# Side-chain swaps in a nanobody against CyaY

The target is the iron donor protein CyaY from Rhodospirillaceae, a bacterial relative of frataxin.

Target sequence: MSLDENRFITLADQLIERIADAVEDNLETADADIQSGILTITVPGLGQYVINKHTPNREIWVSSPKSGAYHFAHRDGAWVSTRDAAVVLAPLLSAELGVAV

The site lies mainly on the target's β-strands, with some loop residues at its edges. The binder is a nanobody of 116 residues.

Starting sequence: QVQLVESGGGLVRTGGSLRLSCAASGSSSDNLITKWYRQAPGLQREWIATIFYDGRTTYASSVEGRFTGSRENEETVYLYLNNLEPEDTAVYYCEVLFMDDGETYWGQGTQVTVSS

The predicted pose of the binder on its target:
């Protein structure tokens, strides 16, 4: 079964909520906020991440203040960059934020 | 091809105001996220504001209450700089994420100089 829109939305929302919870749990100096389906993570001294869904492409898009823009697609339980298969969303954020997400 | 131009910088006195603009051409996207940064000589680039496609804005604490961002239209975002202090002297950059192609673009910057 191809990844349909409702399944994509469910998987993406679960990931976004998990990231927000991890930041709130593990990085006390940051503020994580979800409004209208967009996650922002504001980190003093680093800037603001913007993480949102792009439903037509079935992707999660990330704007990092440190490393720029990424597009992630779901592959076998992970979110993998469409431009570089070595880049996975959770490890990328964990490395940049210095905490597990 | 998208081209991104900041403008509106200049020399002002302490307490003065400026309006910066970030204009994108070569794209007709209505789904833009614009981030503003500044960089003073010898310092790291500092994020100062984000303007979302729906008009929401967020600010760094260093500028909150003095700077206001707004979206004029699909191509142009403004950043109003009020009550400027010498410490606001920097090159101001915008970074625009065009959601249609998922690419991020940067301008070359506009200088703001605040004299005492």
């Amino acid at each position: 079964m191809s990844l349909d829109e409702n399944r994509f939305i469910t998987l993406a929302d679960q990931l976004i909520e998990r990231i927000a919870d991890a930041v709130e749990d593990n990085l006390e100096t940051a503020d994580a906020d979800i409004q209208s389906g967009i996650l922002t993570i504001t980190v003093p001294g680093l800037g603001q991440y913007v993480i949102n869904k792009h439903t037509p492409n079935r992707e999660i898009w990330v704007s990092s203040p440190k490393s720029g823009a990424y597009h992630f697609a779901h592959r076998d339980g992970a979110w993998v960059s469409t431009r570089d298969a070595a880049v996975v969303l959770a490890p990328l954020l964990s490395a940049e934020l210095g905490v597990a997400v | 091809q998208v081209q991104l131009v900041e403008s509106g910088g200049g020399l002002v006195r302490t307490g003065g105001s400026l309006r910066l603009s970030c204009a994108a051409s070569g794209s007709s996207s209505d789904n833009l996220i614009t981030k503003w940064y500044r960089q003073a000589p010898g310092l790291q680039r500092e994020w100062i504001a984000t303007i979302f496609y729906d008009g929401r804005t967020t600010y760094a604490s260093s500028v909150e209450g003095r700077f206001t961002g707004s979206r004029e239209n699909e191509e142009t975002v403004y950043l109003y700089l009020n009550n400027l202090e010498p410490e606001d002297t920097a090159v101001y950059y915008c970074e625009v994420l065009f959601m249609d192609d998922g690419e991020t673009y940067w301008g070359q910057g506009t200088q703001v100089t605040v004299s005492s």

Numbering runs sequentially along each chain rather than following an antibody scheme. All structures, and all judgments of whether a swap helps, harms or leaves binding alone, are computed rather than measured.

In the starting model, binder Lys35 in CDR1 hydrogen bonds to target Ser63 and the backbone of Gln48, while framework Trp47 rests on target Thr42, Gly47 and Gln48. From CDR2, Thr50 and Thr58 hydrogen bond to target Gln48, Arg56 does so to Gln35, and Phe52 and Tyr53 meet Ile38. CDR3 reaches target His71 and Arg83. Each trial alters the working design, the best so far, and is compared with it.

## Trial 1: threonine 50 to glutamine

This CDR2 swap is predicted to diminish binding. Binder Thr50 hydrogen bonds to target Gln48, whereas the variant yields no reliable pose. Glutamine can also form hydrogen bonds, but its extra length may not suit the spacing. Thr50 stays.

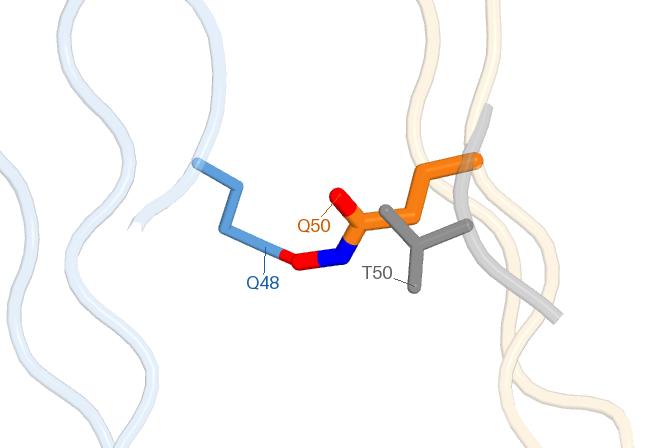
Threonine 50 to glutamine beside target Gln48, with the old side chain gray, the new one orange and target residues blue. Here and below, any dashes link polar atoms that lie close in one sampled model; some don't hold up in repeat predictions, and the text doesn't count them.

## Trial 2: tyrosine 53 to tryptophan and glycine 102 to leucine

Predicted affinity increases greatly with these swaps. In CDR2, Trp53 lies against target Ile38, as the tyrosine does. In CDR3, Leu102 trades glycine's backbone hydrogen bond to target His71 for packing against Ala69, Tyr70, His71 and Arg83.

The pose also shifts. Binder Asn31 meets target Trp61, Ile33 meets Val50, Phe52 leaves Thr40, and Arg56 now bonds to the backbone of Gln35. Added nonpolar contact plausibly helps, though this trial cannot apportion the credit. Both swaps enter the working design.

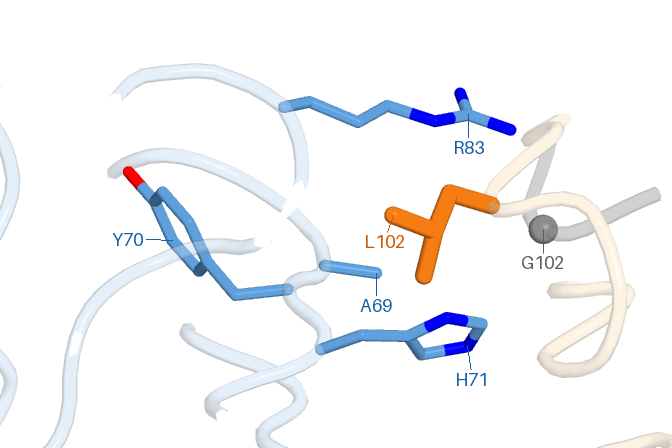
Glycine 102 to leucine near target Ala69, Tyr70, His71 and Arg83, with the old binder laid onto the new pose.

## Trial 3: phenylalanine 52 to tyrosine and leucine 97 to isoleucine

The calculation strongly disfavors this pair. In the working design, Phe52 of CDR2 packs against target Ile38 and Val50, and Leu97 of CDR3 only grazes Ser63 and Ala69. The variant has no dependable pose, so the added hydroxyl and the altered branching cannot be judged separately here. Neither is kept.

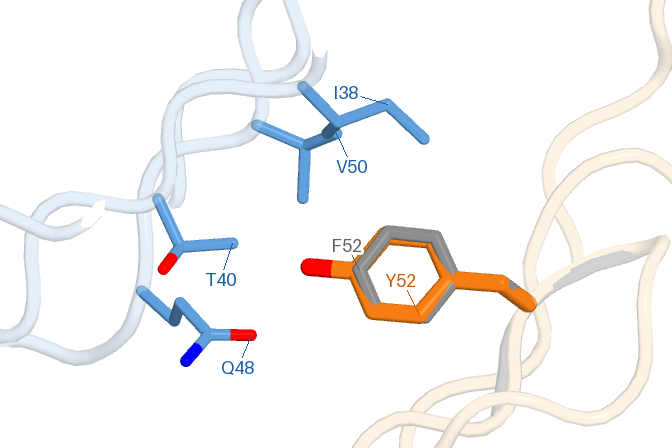
Phenylalanine 52 to tyrosine near target Ile38 and Val50, with the variant laid onto the earlier pose.

## Trial 4: asparagine 31 to methionine

With this CDR1 swap, the nanobody is predicted to bind far more weakly. Binder Asn31 sits against target Trp61. Methionine often suits an aromatic neighbor, yet this complex cannot be modelled with confidence, perhaps because the longer side chain fits poorly. Asn31 remains.

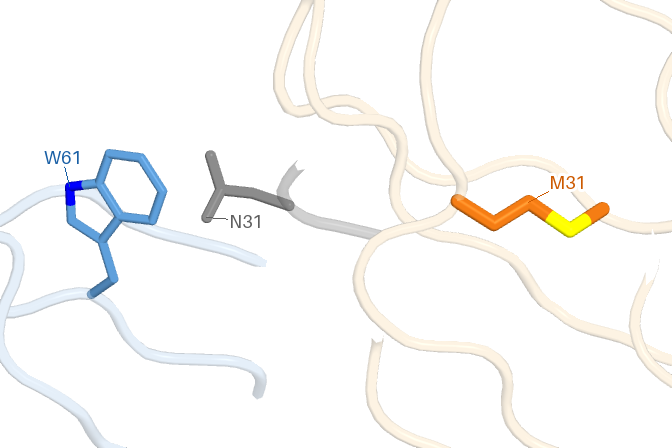
Asparagine 31 to methionine beside target Trp61, with the variant laid onto the earlier pose.

## Trial 5: threonine 50 to glycine and leucine 102 to asparagine

Together these swaps are predicted to be highly deleterious. Binder Gly50 has no hydroxyl to bond with target Gln48 and hardly reaches it. Asn102 touches target Trp61 and His71, giving up leucine's contacts with Ala69, Tyr70 and Arg83.

The pose moves, separating binder Asn31 from target Trp61, Lys35 from Ser63, and Phe52 from Ile38. New contacts, including a salt bridge from binder Arg56 to target Asp33, apparently do not compensate. Either swap could be responsible, and both are dropped.

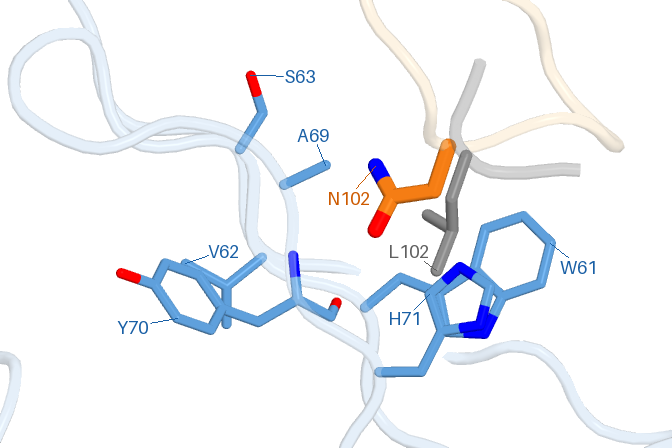
Leucine 102 to asparagine near target Trp61, Ala69, Tyr70 and His71, with the old binder laid onto the new pose.

## Trial 6: asparagine 31 to threonine

Predicted affinity decreases sharply, and the swap is set aside. Binder Thr31 still packs against target Trp61, so the contacts do not explain the loss. Since both methionine and threonine fare badly, asparagine's particular shape or its effect on the CDR1 backbone may matter.

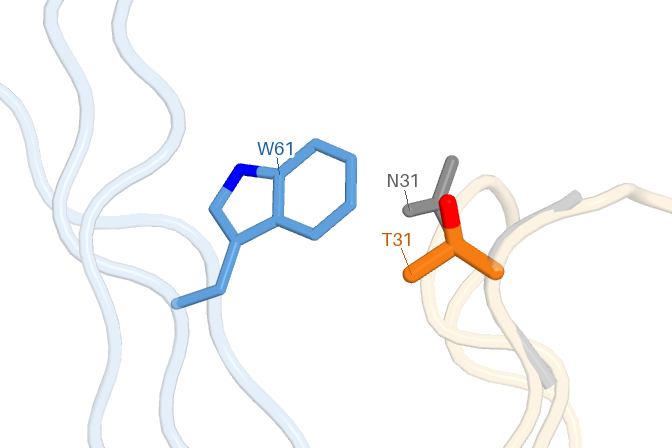
Asparagine 31 to threonine beside target Trp61.

## Trial 7: phenylalanine 52 to tyrosine

On its own, this swap is predicted to diminish binding severely. No trustworthy pose replaces the one in which binder Phe52 covers target Ile38 and Val50. A hydroxyl adds length and polarity, either of which could be unwelcome on that aliphatic patch. This swap could account for the outcome of trial 3, leaving isoleucine 97 unresolved. The working design is unchanged.

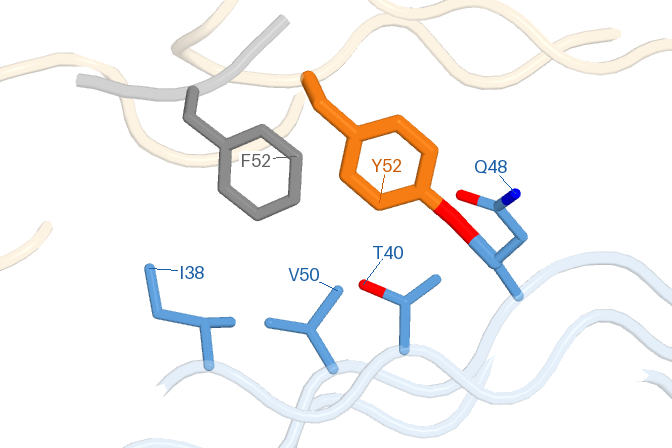
Phenylalanine 52 to tyrosine near target Ile38, Thr40, Gln48 and Val50.

## Trial 8: aspartate 100 to threonine

This CDR3 swap is predicted to be neutral. Both side chains merely brush target Trp61 and His71, suggesting that the negative charge contributes little here. With no clear gain, Asp100 is retained.

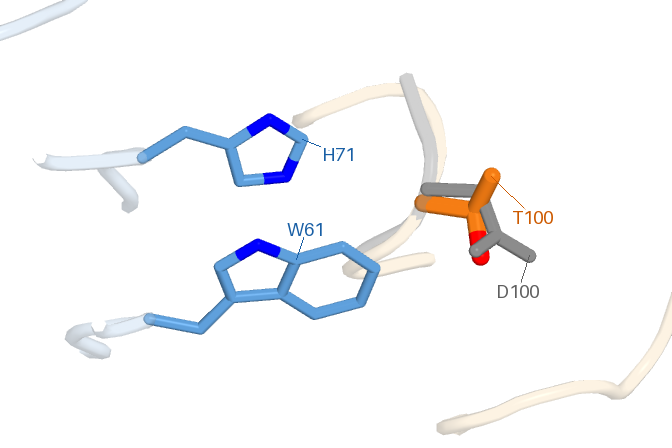
Aspartate 100 to threonine near target Trp61 and His71.

## Trial 9: aspartate 101 to asparagine

Predicted affinity stays about the same. Binder residue 101, in CDR3, hydrogen bonds to target Arg83 through the backbone in both versions. That probably explains why removing a negative charge so near an arginine matters little. Asp101 stays.

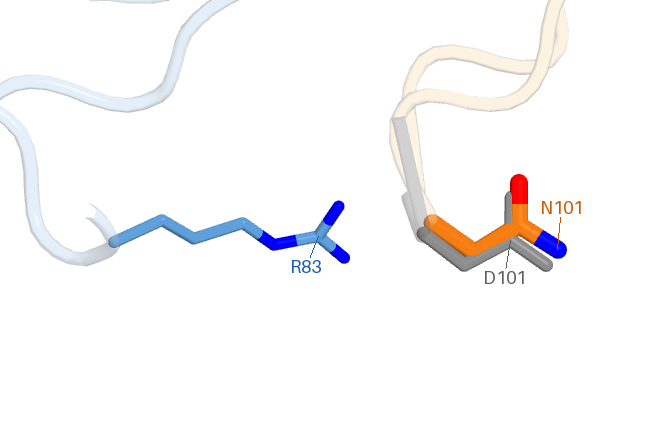
Aspartate 101 to asparagine beside target Arg83.

## Trial 10: leucine 97 to valine

Shortening this CDR3 side chain is predicted to boost binding. Like leucine, binder Val97 makes only glancing contact with target Ser63 and Ala69, but nearby Met99 now packs against target Val62. The benefit may be indirect, with the smaller, β-branched residue letting the loop settle against the strand. Val97 joins the working design.

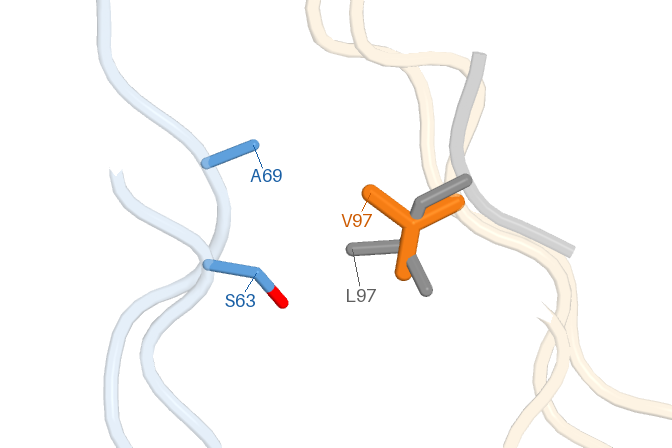
Leucine 97 to valine near target Ser63 and Ala69.

## Trial 11: valine 97 to glutamine and methionine 99 to leucine

This CDR3 pair is disfavored by the calculation. Binder Gln97 gains a hydrogen bond to target Ser63, and Asp100 moves against Trp61. Leu99 keeps methionine's contact with target Trp61 and its backbone hydrogen bond to His71, but loses Val62 and Ala69. The lost packing may outweigh the gains, although neither swap is isolated. Both are discarded.

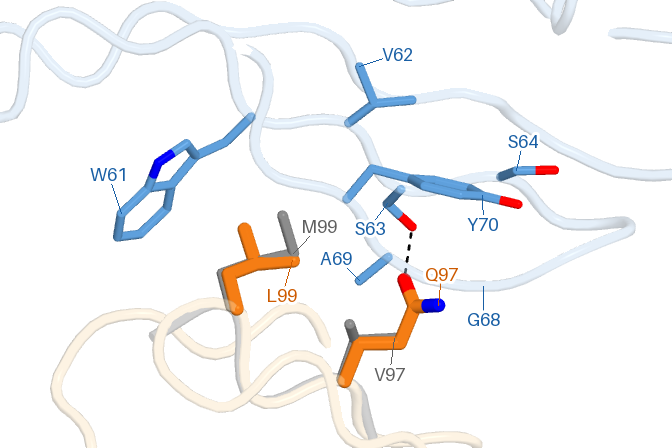
Valine 97 to glutamine and methionine 99 to leucine near target Trp61, Val62, Ser63 and Ala69.

## Trial 12: aspartate 100 to proline

The swap is predicted to be strongly deleterious. Binder Asp100 scarcely touches target Trp61 and His71, yet proline leaves no credible pose. Because threonine is tolerated, the likely cause lies in the backbone: proline restricts its angles and removes its amide hydrogen, which could distort CDR3. Asp100 remains.

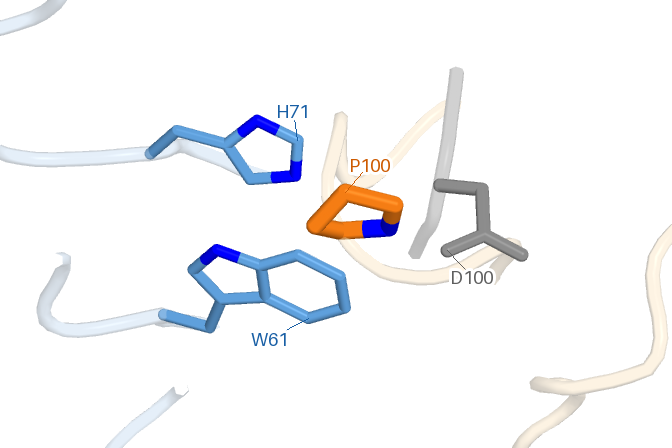
Aspartate 100 to proline near target Trp61 and His71, with the variant laid onto the earlier pose.

## Trial 13: leucine 102 to glycine

Restoring the starting residue is predicted to make the nanobody bind much more weakly. Binder Gly102 loses target Tyr70 and His71 and only skims Ala69 and Arg83. Binder Met99 slips from target Ala69 to Ser63, while Asp100 gains packing on Trp61 and a backbone hydrogen bond to His71. Lost contact and a more flexible loop could both contribute. This supports a real role for position 102 in trial 2, and Leu102 stays.

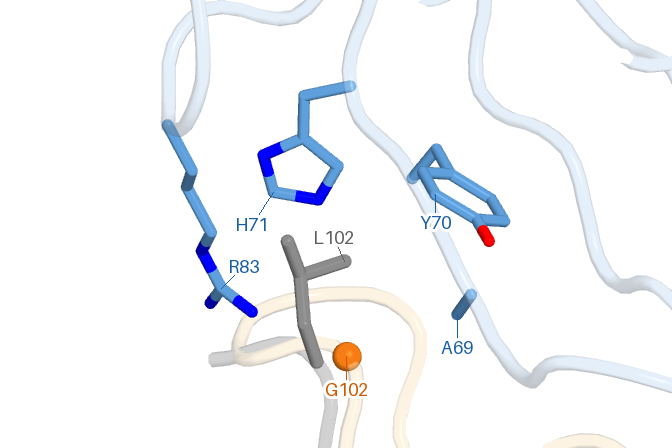
Leucine 102 to glycine near target Ala69, Tyr70, His71 and Arg83.

## Trial 14: leucine 102 to alanine

The calculation finds little to choose between these residues. Binder Ala102 still packs against target Ala69, Tyr70 and His71, and forms a backbone hydrogen bond to Arg83. Elsewhere, binder Tyr37, Arg45 and Val97 gain contact with target Gly47, Leu46 and Ser63 respectively, while Thr58 loses Gln48 and Met99 loses Ala69.

Set beside glycine, this suggests that a methyl group supplies much of the necessary packing or backbone restraint. The working design keeps leucine.

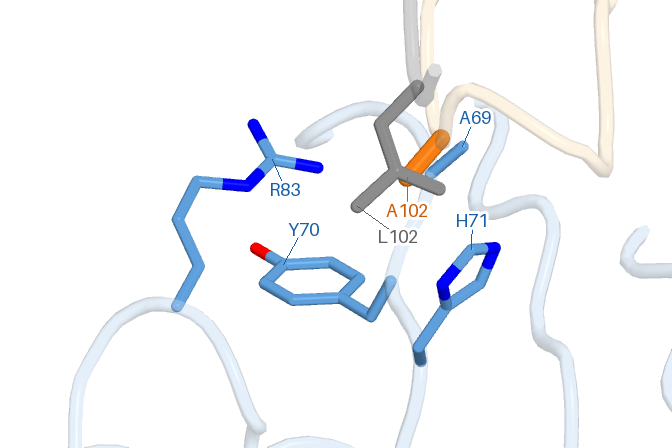
Leucine 102 to alanine near target Ala69, Tyr70, His71 and Arg83.

## Trial 15: valine 97 to phenylalanine and leucine 102 to valine

Predicted affinity decreases steeply with this pair, and no reliable pose emerges. A ring at binder position 97 might crowd target Ser63 and Ala69, or β-branching at 102 might disturb the fit around Tyr70 and His71. The effects cannot be separated, and neither swap carries forward.

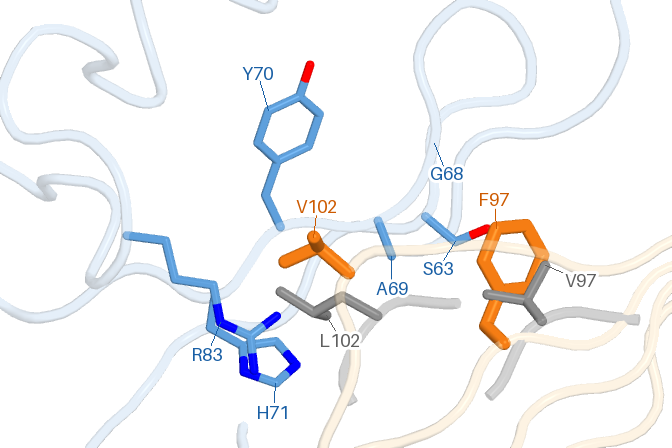
Valine 97 to phenylalanine and leucine 102 to valine near target Ser63, Ala69, Tyr70 and His71.

## Trial 16: asparagine 31 to aspartate

This swap is predicted to diminish binding. Binder Asp31 retains the contact with target Trp61, and Met99 adds one with Ser63, so the contacts offer no clear cause. Aspartate preserves asparagine's shape, which may be why the penalty is milder than for methionine or threonine, but its charge may be costly beside the indole ring. Asn31 is kept.

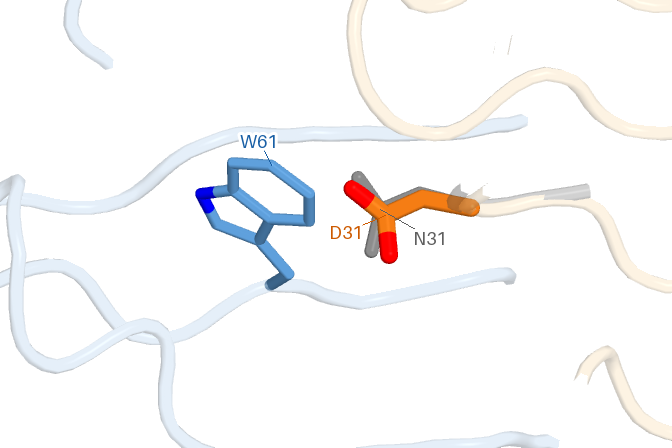
Asparagine 31 to aspartate beside target Trp61.

## Trial 17: threonine 50 to glutamine and leucine 102 to tryptophan

The calculation weighs heavily against this combination. Without a dependable pose, the fate of the binder's bond from position 50 to target Gln48, and of its packing from 102 around His71, is unknown. Glutamine 50 is already unfavorable alone in the starting design, so tryptophan's bulk cannot be singled out. Both swaps are dropped.

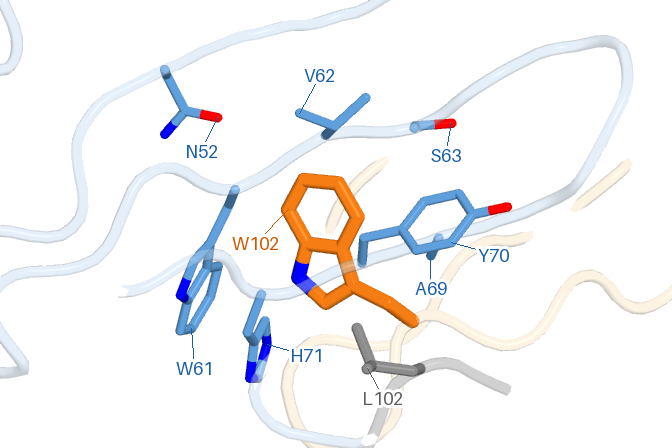
Leucine 102 to tryptophan near target Trp61, Ala69, Tyr70 and His71, with the variant laid onto the earlier pose.

## Trial 18: valine 97 to arginine

The variant is predicted to bind far more weakly. Binder Val97 lies just within reach of target Ser63 and Ala69, while arginine gives no convincing pose. A long, charged side chain probably finds too little room and no acidic partner among these small residues. Val97 stays.

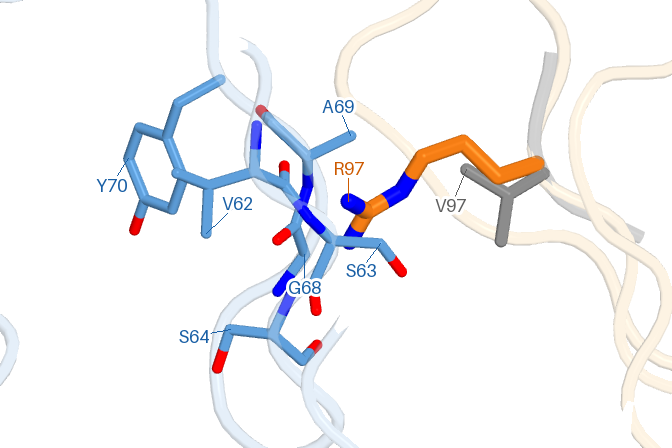
Valine 97 to arginine near target Val62, Ser63 and Ala69, with the variant laid onto the earlier pose.

## Trial 19: phenylalanine 52 to leucine

This CDR2 swap is predicted to be beneficial. Binder Leu52 preserves the packing against target Ile38 and Val50, and neighboring Trp53 gains contact with target Asn52. Together with the tyrosine result, this suggests that the patch suits a compact nonpolar side chain and needs no aromatic ring. Leu52 enters the working design.

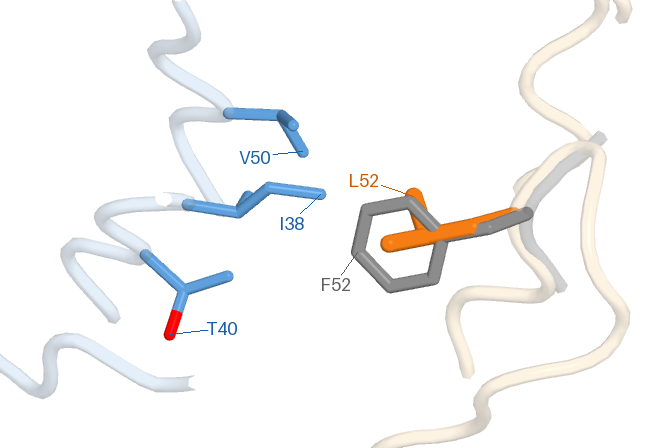
Phenylalanine 52 to leucine near target Ile38, Thr40 and Val50.

## The resulting design

The best design overall carries phenylalanine 52 to leucine, tyrosine 53 to tryptophan, leucine 97 to valine and glycine 102 to leucine. It is predicted to bind far more tightly than the starting nanobody, and its interface is modelled with confidence.

Final sequence: QVQLVESGGGLVRTGGSLRLSCAASGSSSDNLITKWYRQAPGLQREWIATILWDGRTTYASSVEGRFTGSRENEETVYLYLNNLEPEDTAVYYCEVVFMDDLETYWGQGTQVTVSS

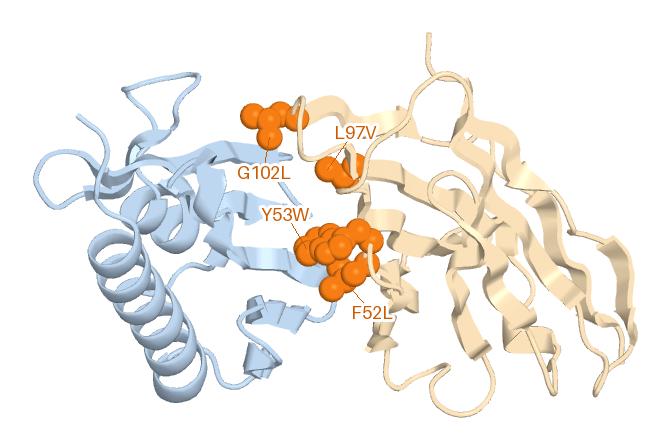
The whole final complex, with the target pale blue, the binder pale orange and side chains that differ from the start as orange spheres.

## What this target wants from a binder

The predictions favor nonpolar packing on either side of a hydrogen-bonded center. At that center, target Gln48 pairs with binder Lys35, Thr50 and Thr58, with Trp47 packed alongside. Only position 50 is varied among these, and short, polar threonine remains the preferred choice.

On one side, target Ile38 and Val50 suit leucine at binder position 52, flanked by Ile33, Trp53 and Arg56, although tryptophan's own contribution is never isolated. On the other, the surface from target Trp61 to His71 takes asparagine at 31, compact valine at 97, methionine at 99, and leucine or alanine at 102. The evidence for methionine comes only from its contacts and a paired swap. The negative charges at binder positions 100 and 101 each appear dispensable.

The calculations argue against glutamine at 50, tyrosine at 52, arginine at 97, proline at 100, glycine at 102, and methionine, threonine or aspartate at 31. Light contact does not make a position free to change: 97 and 100 hardly meet the target, yet an ill-suited residue at either is predicted to cost much of the binding.